Scientist: How does a small protein grip a surface that mixes acidic side chains, which prefer water, with exposed aromatic and aliphatic ones? That is the problem at this mostly helical site on a Vibrio protein containing a co-chaperone DjlA N-terminal domain.

The target sequence is: MKMENNYLTEVFTTKRSKENLVHALAKLAYADNQVDKTEIQIVQEIALQVGLGQEIPSQQEVKEIKILFDNREQEISFFKEAIRLAIVDENYSDIEREFLKSLSESFGWSKEDFSKLEEEQESLHWLKHTQTIELD

The starting minibinder is: QLRSWEAYTRREKLFLQLLERYLRRRRSLELARRFAEETIEIARELGDEDGVAAAEAALAYVEALMQ

Co-folded model of the target and the binder:
Amino acid sequence: MKMENNYLTEVFTTKRSKENLVHALAKLAYADNQVDKTEIQIVQEIALQVGLGQEIPSQQEVKEIKILFDNREQEISFFKEAIRLAIVDENYSDIEREFLKSLSESFGWSKEDFSKLEEEQESLHWLKHTQTIELD
Amino acid sequence: QLRSWEAYTRREKLFLQLLERYLRRRRSLELARRFAEETIEIARELGDEDGVAAAEAALAYVEALMQ
């Protein structure tokens, strides 16, 4: 859908902020030291959507990357995309969940704010996923 | 209280399969109940009537396990 492309470019307006988004998502995708081709492909698609091309940093390169965003709107948008990425195989792992929880704490989020966003994204995923499968 | 598997719609079956995975991951019937309630609320806000029915089936399943 075109709305997702417009949404990300409206929140991540500079090349630097788009790189921060893609690098953070790549770091999540490598969080359990397993290369998941589906998750990597999704990160590549997001990179293309924001105009960075399909190249993303390697697993080694992401070890040195600090995850920082310019404002709360970017943080919220990152967590939405990150949770969607983590759920993609219907197996939102404890490793990925703890990575995102720890990151939210470093941004100063309350546990309640993160949990609310997480539950909302998982509910939306179930509703969209089951609707898409039914149509297919 | 639980219906037979054949009585569920396709979407309800998919929700129940996802719920089983959720329960294995979260290991909490209380969390599963709250999640199902939230999903009902969101489905209503979206006008997704079949989604409401599927989330209600998930809630009924969790509540049957909690007794």
């Amino acid at each position: 859908m075109k709305m997702e492309n417009n949404y990300l470019t409206e929140v991540f307006t500079t090349k630097r902020s788009k790189e921060n988004l893609v690098h953070a998502l790549a770091k999540l995708a490598y969080a359990d030291n397993q290369v998941d081709k589906t998750e990597i492909q999704i990160v590549q698609e997001i990179a293309l959507q924001v105009g960075l091309g399909q190249e993303i940093p390697s697993q080694q390169e992401v070890k040195e990357i600090k995850i920082l965003f310019d404002n709360r709107e970017q943080e919220i948008s990152f967590f939405k995309e990150a949770i969607r990425l983590a759920i993609v195989d219907e197996n939102y792992s404890d490793i990925e969940r703890e990575f995102l929880k720890s990151l939210s704490e470093s941004f100063g989020w309350s546990k309640e704010d993160f949990s609310k966003l997480e539950e909302e994204q998982e509910s939306l995923h179930w509703l969209k996923h089951t609707q898409t499968i039914e149509l297919d | 209280q639980l219906r037979s598997w054949e009585a569920y719609t396709r979407r309800e079956k998919l929700f129940l399969q996802l719920l089983e995975r959720y329960l294995r991951r979260r290991r909490s019937l209380e969390l599963a109940r709250r999640f199902a309630e939230e999903t009902i609320e969101i489905a209503r806000e979206l006008g997704d009537e079949d989604g409401v029915a599927a989330a209600e089936a998930a809630l009924a399943y969790v509540e049957a396990l909690m007794q």

Colleague: Every structure and every effect on binding here is computed, not measured. The binder has 67 residues, so any higher residue number belongs to the target. Each design is compared with the working design, meaning the best up to that point, and that begins as the starting minibinder.

Scientist: What happens with Arg21 to Ala and Gly51 to Asp?

Colleague: The pair is predicted to be severely damaging. Arg21, in the binder's first helix, rests against the target's Glu90, which alanine is probably too short to reach. Gly51, in the third helix, grazes Leu127, so aspartate would put a charge near a greasy side chain. No reliable bound structure emerges, and either mutation could be responsible.

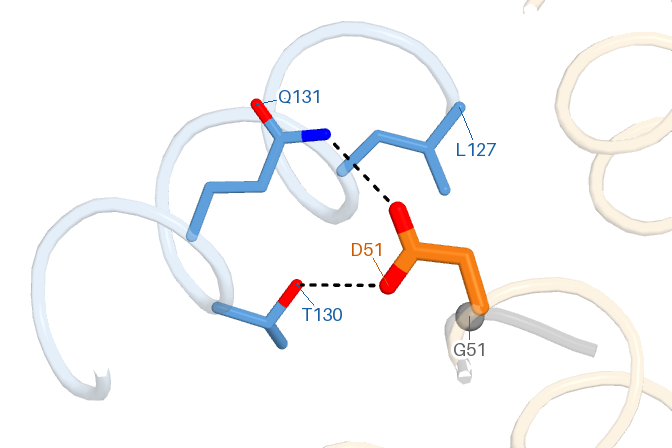
Gly51 to Asp near Leu127, Thr130 and Gln131, with the old side chain gray, the new one orange and target residues blue. These views use one predicted model apiece and draw its polar contacts as dashes; the text goes by what most predictions agree on, which may be fewer bonds.

Scientist: And Leu19 to Arg with Asp48 to Asn?

Colleague: These are predicted to be very damaging, leaving the binder without a dependable placement. Leu19, in the first helix, lies against the target's Trp126, while Asp48, in a loop, only brushes Leu127 and Gln131. Putting a charge into the hydrophobic contact seems the likelier culprit, though it is not isolated.

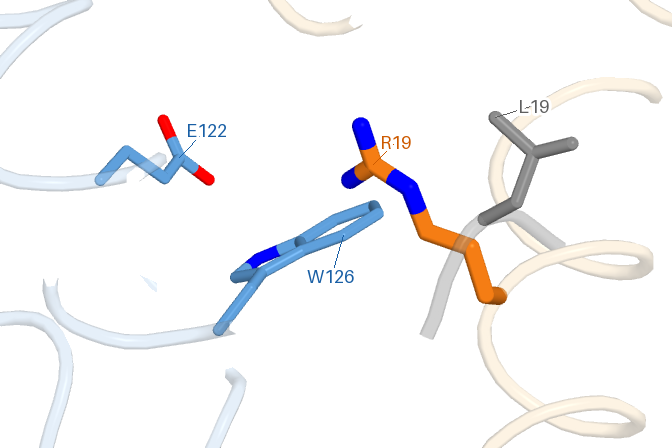
Leu19 to Arg, laid onto the earlier pose, with the target's Glu122 and Trp126.

Scientist: How about Arg10 to Phe with Arg25 to Leu?

Colleague: The prediction is heavily damaging, with no clear docking. Both sit in the first helix. Arg10 hardly meets the target's Glu134, but Arg25 leans on Tyr92 and forms a salt bridge with Glu122. Leucine cannot supply that charge pairing, which may be part of the cost.

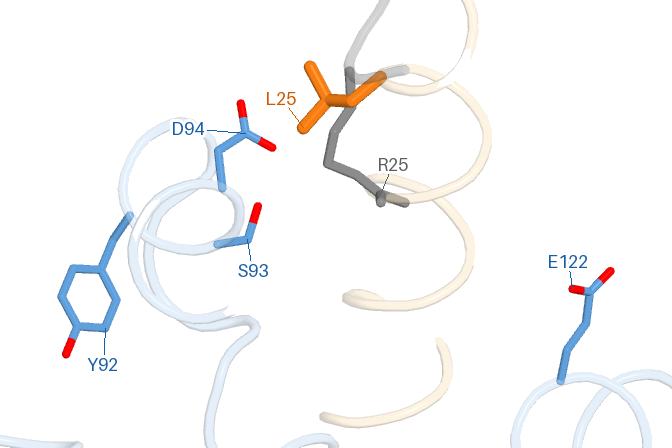
Arg25 to Leu beside the target's Tyr92, Asp94 and Glu122.

Scientist: What of Arg21 to His with Arg25 to Trp?

Colleague: That design is predicted to be damaging. His21 makes no lasting contact, whereas arginine reached Glu90. Trp25 keeps Tyr92 and adds Arg97, but gives up the salt bridge to Glu122. Nearby, the binder's Tyr22 loses Glu122, and Arg26 loses its contact with Arg97 and its bridge to Glu118. The new ring apparently does not repay those losses.

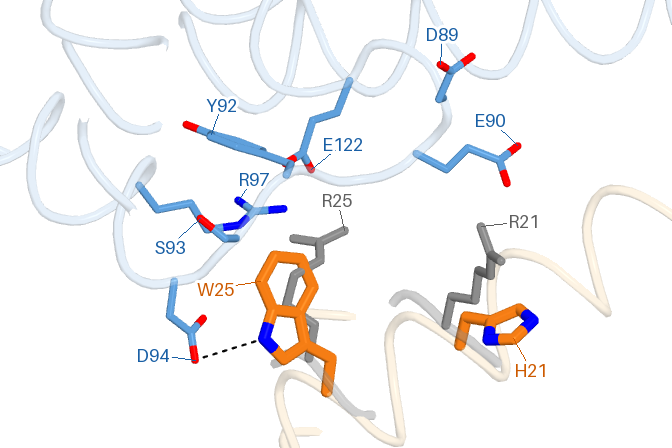
Arg25 to Trp and Arg21 to His, with the target's Glu90, Tyr92, Arg97 and Glu122.

Scientist: Suppose Arg11 goes to Glu and Leu46 to Ile?

Colleague: Together they are predicted to be severely damaging, and the complex becomes uncertain. Arg11, in the first helix, hydrogen bonds to the target's Thr130 and the backbone of Leu127, and lies along Gln131. Glutamate is shorter and cannot donate those bonds. Leu46, in the second helix, only skims Leu124 and Leu127, so I suspect position 11 more.

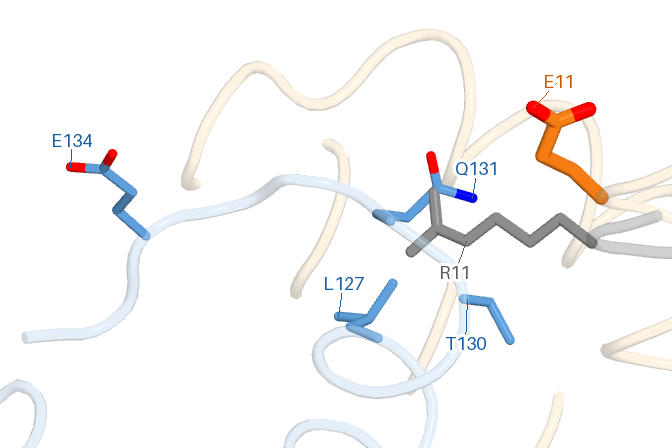
Arg11 to Glu near the target's Leu127, Thr130, Gln131 and Glu134.

Scientist: What about Arg10 to Glu with Tyr22 to Asp?

Colleague: A strongly damaging effect is predicted, with no trustworthy binding arrangement. Tyr22, in the first helix, covers the target's Glu122 and Trp126. Aspartate removes the ring and brings negative charge toward Glu122, while Glu10 could likewise repel Glu134. Either could contribute.

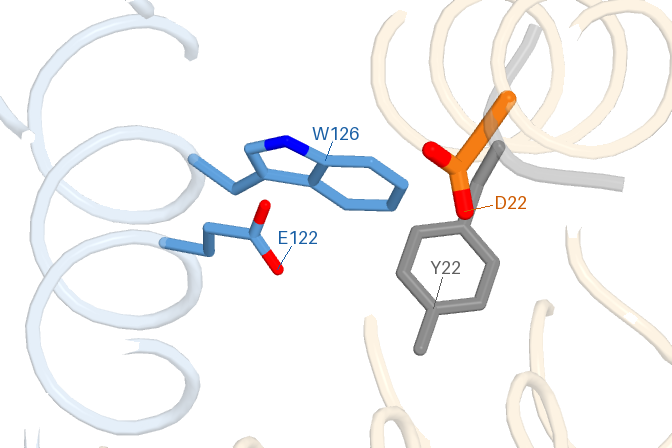
Tyr22 to Asp beside the target's Glu122 and Trp126.

Scientist: And Asp48 to Pro by itself?

Colleague: It is predicted to be highly damaging, and the binder finds no settled position. The aspartate's faint contacts with Leu127 and Gln131 do not explain that. Proline restricts the backbone and lacks an amide hydrogen, so it may distort the loop between the second and third helices.

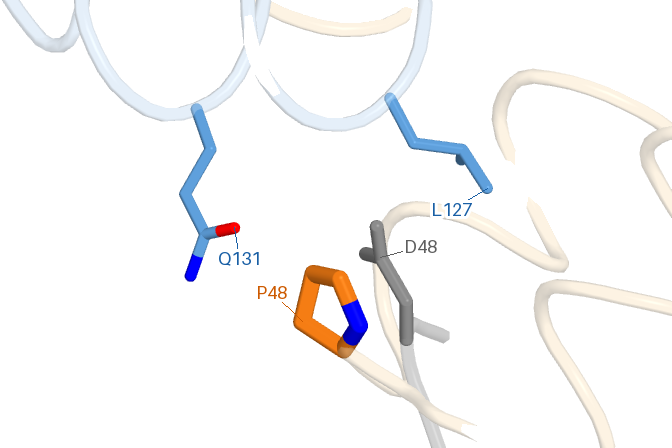
Asp48 to Pro near the target's Leu127 and Gln131.

Scientist: How do Arg26 to Gln and Glu38 to Val fare?

Colleague: They are predicted to be advantageous, and this becomes the working design. Arg26, in the loop after the first helix, bridged to Glu118 and Glu122 but also pressed against the target's positive Arg97. Glutamine gives up the bridges and only grazes Arg97. In the second helix, Glu38 scarcely reached Ser123, whereas Val38 sits against Glu119. The binder's Phe35 also gains Glu119, and Arg34 bridges to Glu112. Each mutation plausibly relieves repulsion between like charges, but I cannot divide the credit.

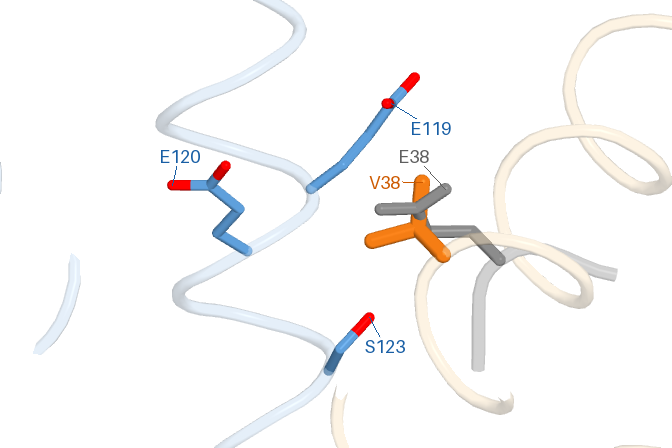
Glu38 to Val with the target's Glu119, Glu120 and Ser123.

Scientist: From there, what do Phe15 to Leu and Arg21 to Gln do?

Colleague: The combination is predicted to be very damaging. Phe15, in the first helix, spans the target's Trp126, Leu127 and Thr130, while leucine retains only Trp126. Arg21 now just brushes Glu90, and glutamine holds no stable contact. Tyr22 also loses Glu122, and Arg34 its bridge to Glu112. Leucine's shorter reach is a reasonable suspect.

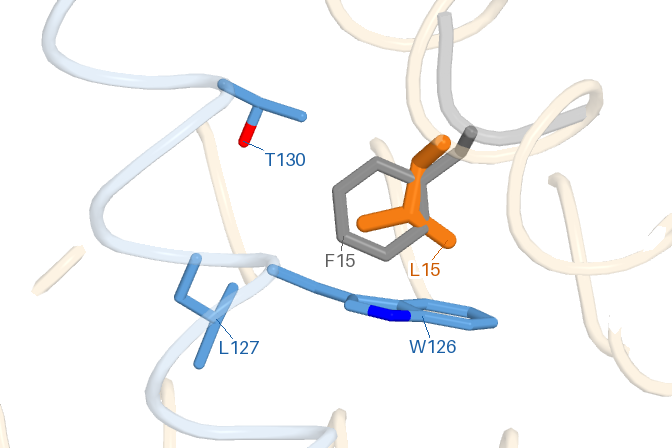
Phe15 to Leu against the target's Trp126, Leu127 and Thr130.

Scientist: What about Arg11 to Pro with Leu14 to Trp?

Colleague: These are predicted to be severely damaging, yielding no credible complex. Proline cannot make Arg11's hydrogen bonds to Leu127 and Thr130, and may disturb the helix. Leu14, a turn along, fits against the target's Thr130 and Ile133, where tryptophan could be too bulky.

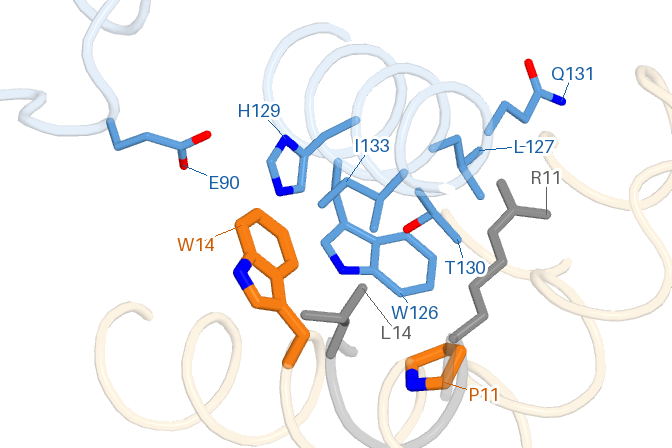
Leu14 to Trp and Arg11 to Pro, with the target's Leu127, Thr130, Gln131 and Ile133.

Scientist: And Arg25 to Ala alone?

Colleague: The mutation is predicted to be damaging. In the working design, Arg25 bridges to the target's Glu122, although it also sits near the positive Arg97. Alanine removes both interactions and only grazes Asp94. I infer that a long, positive side chain contributes more here than the repulsion costs.

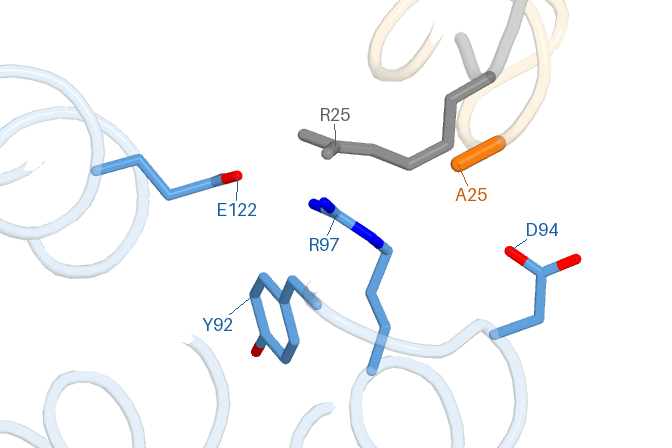
Arg25 to Ala near the target's Tyr92, Asp94, Arg97 and Glu122.

Scientist: What happens with Arg25 to Tyr and Leu46 to Ile?

Colleague: That pairing is predicted to be heavily damaging. Tyr25 lies against Arg97 but has no salt bridge to Glu122, and Ile46 makes firmer contact with Leu127. Meanwhile the binder's Tyr22 loses both Glu122 and Trp126, and Arg34 loses Glu112. The local gains seem to be outweighed by a looser grip elsewhere.

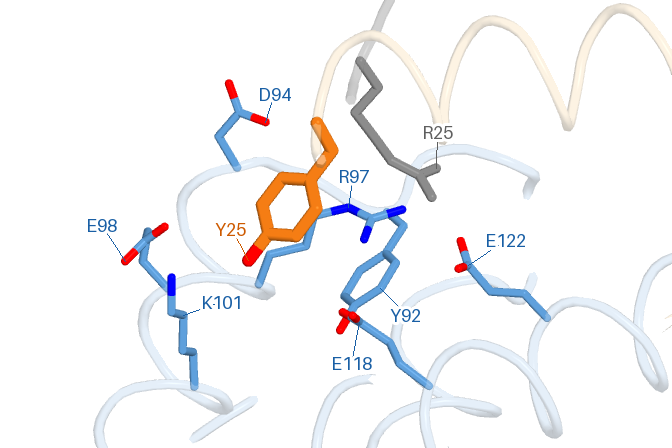
Arg25 to Tyr with the target's Tyr92, Asp94, Arg97 and Glu122.

Scientist: How about Phe35 to Val?

Colleague: This one is predicted to be advantageous, and it joins the working design. Phe35, in the second helix, touches the target's Glu119, Glu122, Ser123 and Trp126. Valine stays against the glutamates and Trp126, and a backbone hydrogen bond to Ser123 appears. Thr39 gains a backbone bond to Ser123 too, Leu18 reaches His129, and Asp48 hydrogen bonds to Gln131. Arg25 moves clear of Arg97, though Arg34 loses Glu112 and Ile42 loses Glu120. The smaller side chain probably lets the helix settle more snugly.

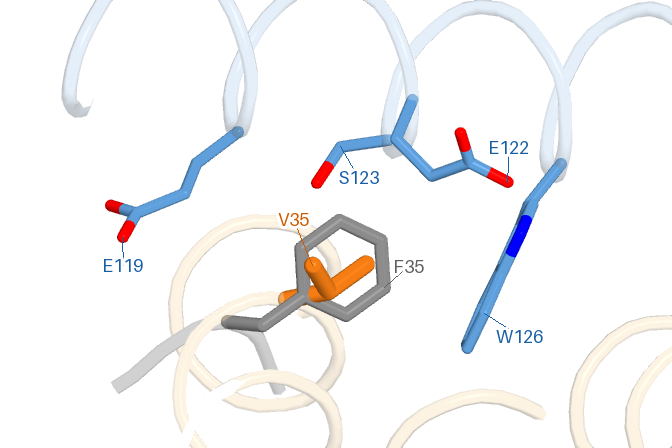
Phe35 to Val among the target's Glu119, Glu122, Ser123 and Trp126.

Scientist: And Ala43 to Glu?

Colleague: It is predicted to be severely damaging, with no convincing bound structure. Ala43, in the second helix, sits directly against the target's Leu127. Glutamate would probably crowd that spot and bury a charge against a hydrophobic side chain.

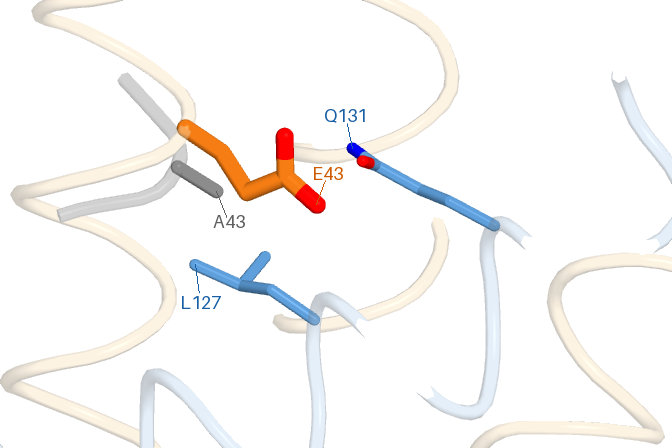
Ala43 to Glu near the target's Leu127 and Gln131.

Scientist: What do Leu18 to Gln and Ala36 to Asn do?

Colleague: The predicted effect is strongly damaging, and the binder's placement becomes unreliable. Leu18, in the first helix, lies against the target's Trp126 and His129, while Ala36, in the second, just skims Trp126. Both mutations put polar amides near that tryptophan, which may weaken the hydrophobic contact or the binder's own fold.

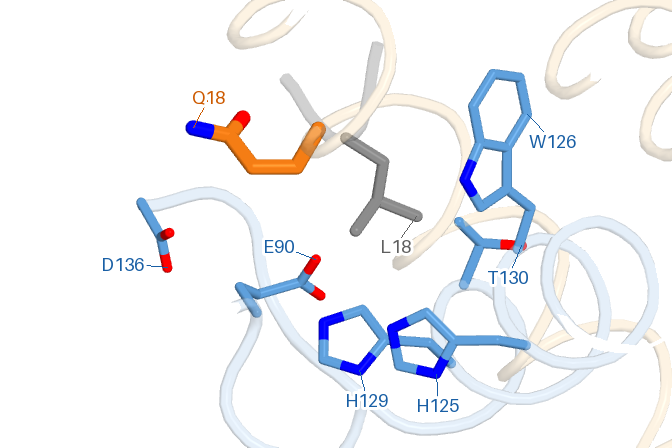
Leu18 to Gln, laid onto the earlier pose, with the target's Glu90, Trp126 and His129.

Scientist: What about Lys13 to Leu with Gln26 to Gly?

Colleague: They are predicted to be very damaging. Neither lysine nor leucine at 13, in the first helix, holds a contact, and glycine loses only a faint touch on Arg97. Yet the binder shifts, and Arg25 loses its bridge to Glu122, Val38 loses Glu120, and Thr39 no longer rests on Ser123. Contacts at the mutated positions do not explain this, though glycine might loosen the loop.

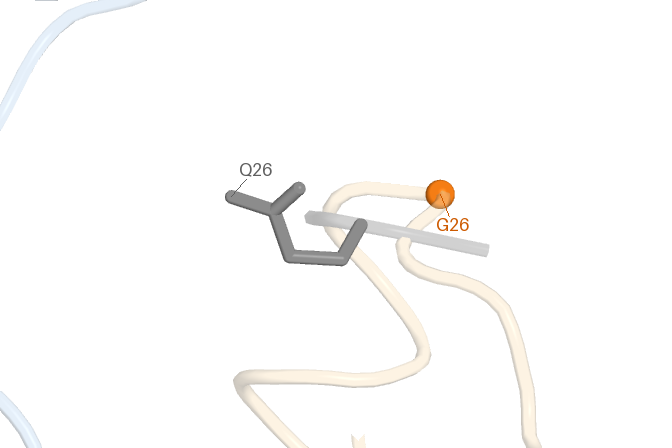
Gln26 to Gly, with the old binder laid onto the new pose and no target residue near enough to draw.

Scientist: And Arg11 to Ser with Leu18 to His?

Colleague: That design is predicted to be highly damaging, with no dependable docking. Serine is probably too short to reproduce Arg11's hydrogen bonds to Leu127 and Thr130. Histidine, like glutamine earlier, makes position 18 more polar beside Trp126 and His129. The two effects cannot be separated.

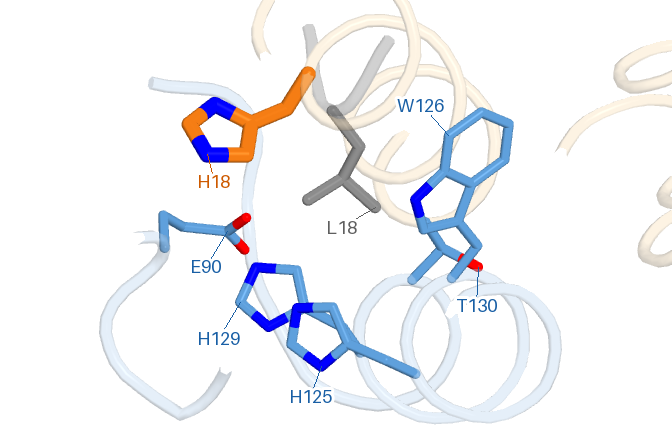
Leu18 to His, laid onto the earlier pose, with the target's His125, Trp126 and His129.

Scientist: How do Phe15 to Met and Leu31 to Glu fare?

Colleague: The pair is predicted to be advantageous and is carried into the working design. Methionine, long and flexible, keeps Trp126, Leu127 and Thr130, which leucine did not manage. Leu31, in the second helix, hardly met Glu119, whereas Glu31 forms a salt bridge with the target's Arg97. The binder's Arg27 also comes against Arg97, despite their like charges, and Asp48 loses its bond to Gln131. The new bridge is a plausible source of the gain, but neither mutation appears alone.

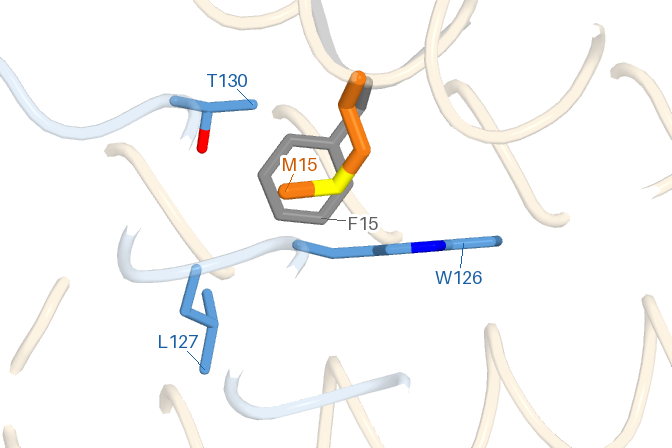
Phe15 to Met against the target's Trp126, Leu127 and Thr130.

Scientist: What does Arg25 to Tyr do by itself?

Colleague: It is predicted to be severely damaging. Arg25 now rests on the target's Tyr92, whereas tyrosine keeps no stable contact and the binder shifts position. Arg25 has no salt bridge in this working design, so its value probably extends beyond pairing with Glu122, perhaps to its reach and its charge near an acidic surface.

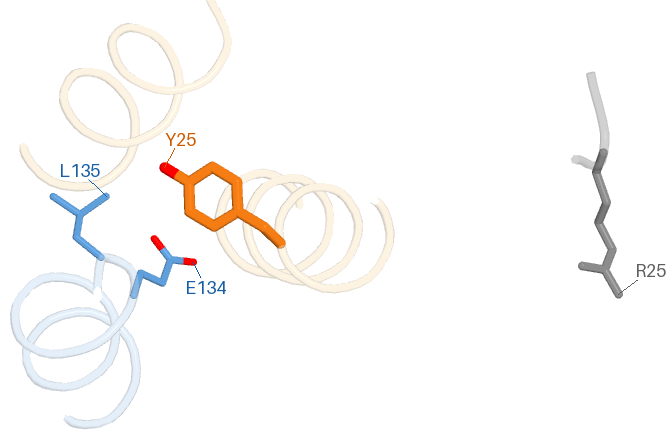
Arg25 to Tyr, with the old binder laid onto the new pose, and the target's Glu134 and Leu135.

Scientist: Which design is best overall?

Colleague: The one carrying Phe15 to Met, Arg26 to Gln, Leu31 to Glu, Phe35 to Val and Glu38 to Val. Relative to the start, that set is predicted to be strongly advantageous, and its interface is modelled with confidence.

Its sequence is: QLRSWEAYTRREKLMLQLLERYLRRQRSLEEARRVAEVTIEIARELGDEDGVAAAEAALAYVEALMQ

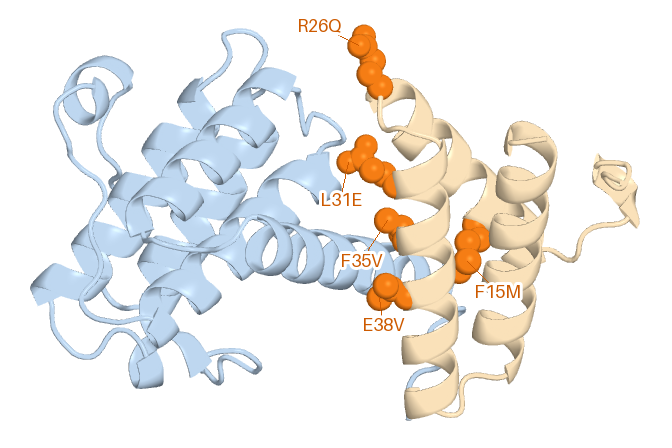
The final complex, with the target pale blue, the binder pale orange and side chains that differ from the start as orange spheres.

Scientist: So what does this target want from a binder?

Colleague: The predictions favor nonpolar cover for the target's Trp126 and Leu127. The binder's first helix supplies Met15, Leu18, Leu19 and the ring of Tyr22, with Leu14 against Thr130. The second supplies Ile42 and small side chains at Val35 and Ala43, with Thr39 hydrogen bonding to Ser123 and uncharged Val38 against Glu119 and Glu120.

Around that center, they favor long polar side chains with suitable partners. Arg11 donates hydrogen bonds to Thr130 and the Leu127 backbone, and Arg25 rests on Tyr92. Arg21, Arg27 and Arg34 pair with the target's Glu90, Asp94 and Glu119 respectively, while Glu31 pairs with Arg97 and position 26 is a neutral glutamine.

The clearest things to avoid, from single mutations, are glutamate at 43, proline at 48, alanine or tyrosine at 25, and phenylalanine's bulk at 35. With less certainty, because the mutations come in pairs, the predictions also argue against replacing Arg11 or Arg21, using leucine at 15 or glycine at 26, and putting polar or charged replacements against Trp126.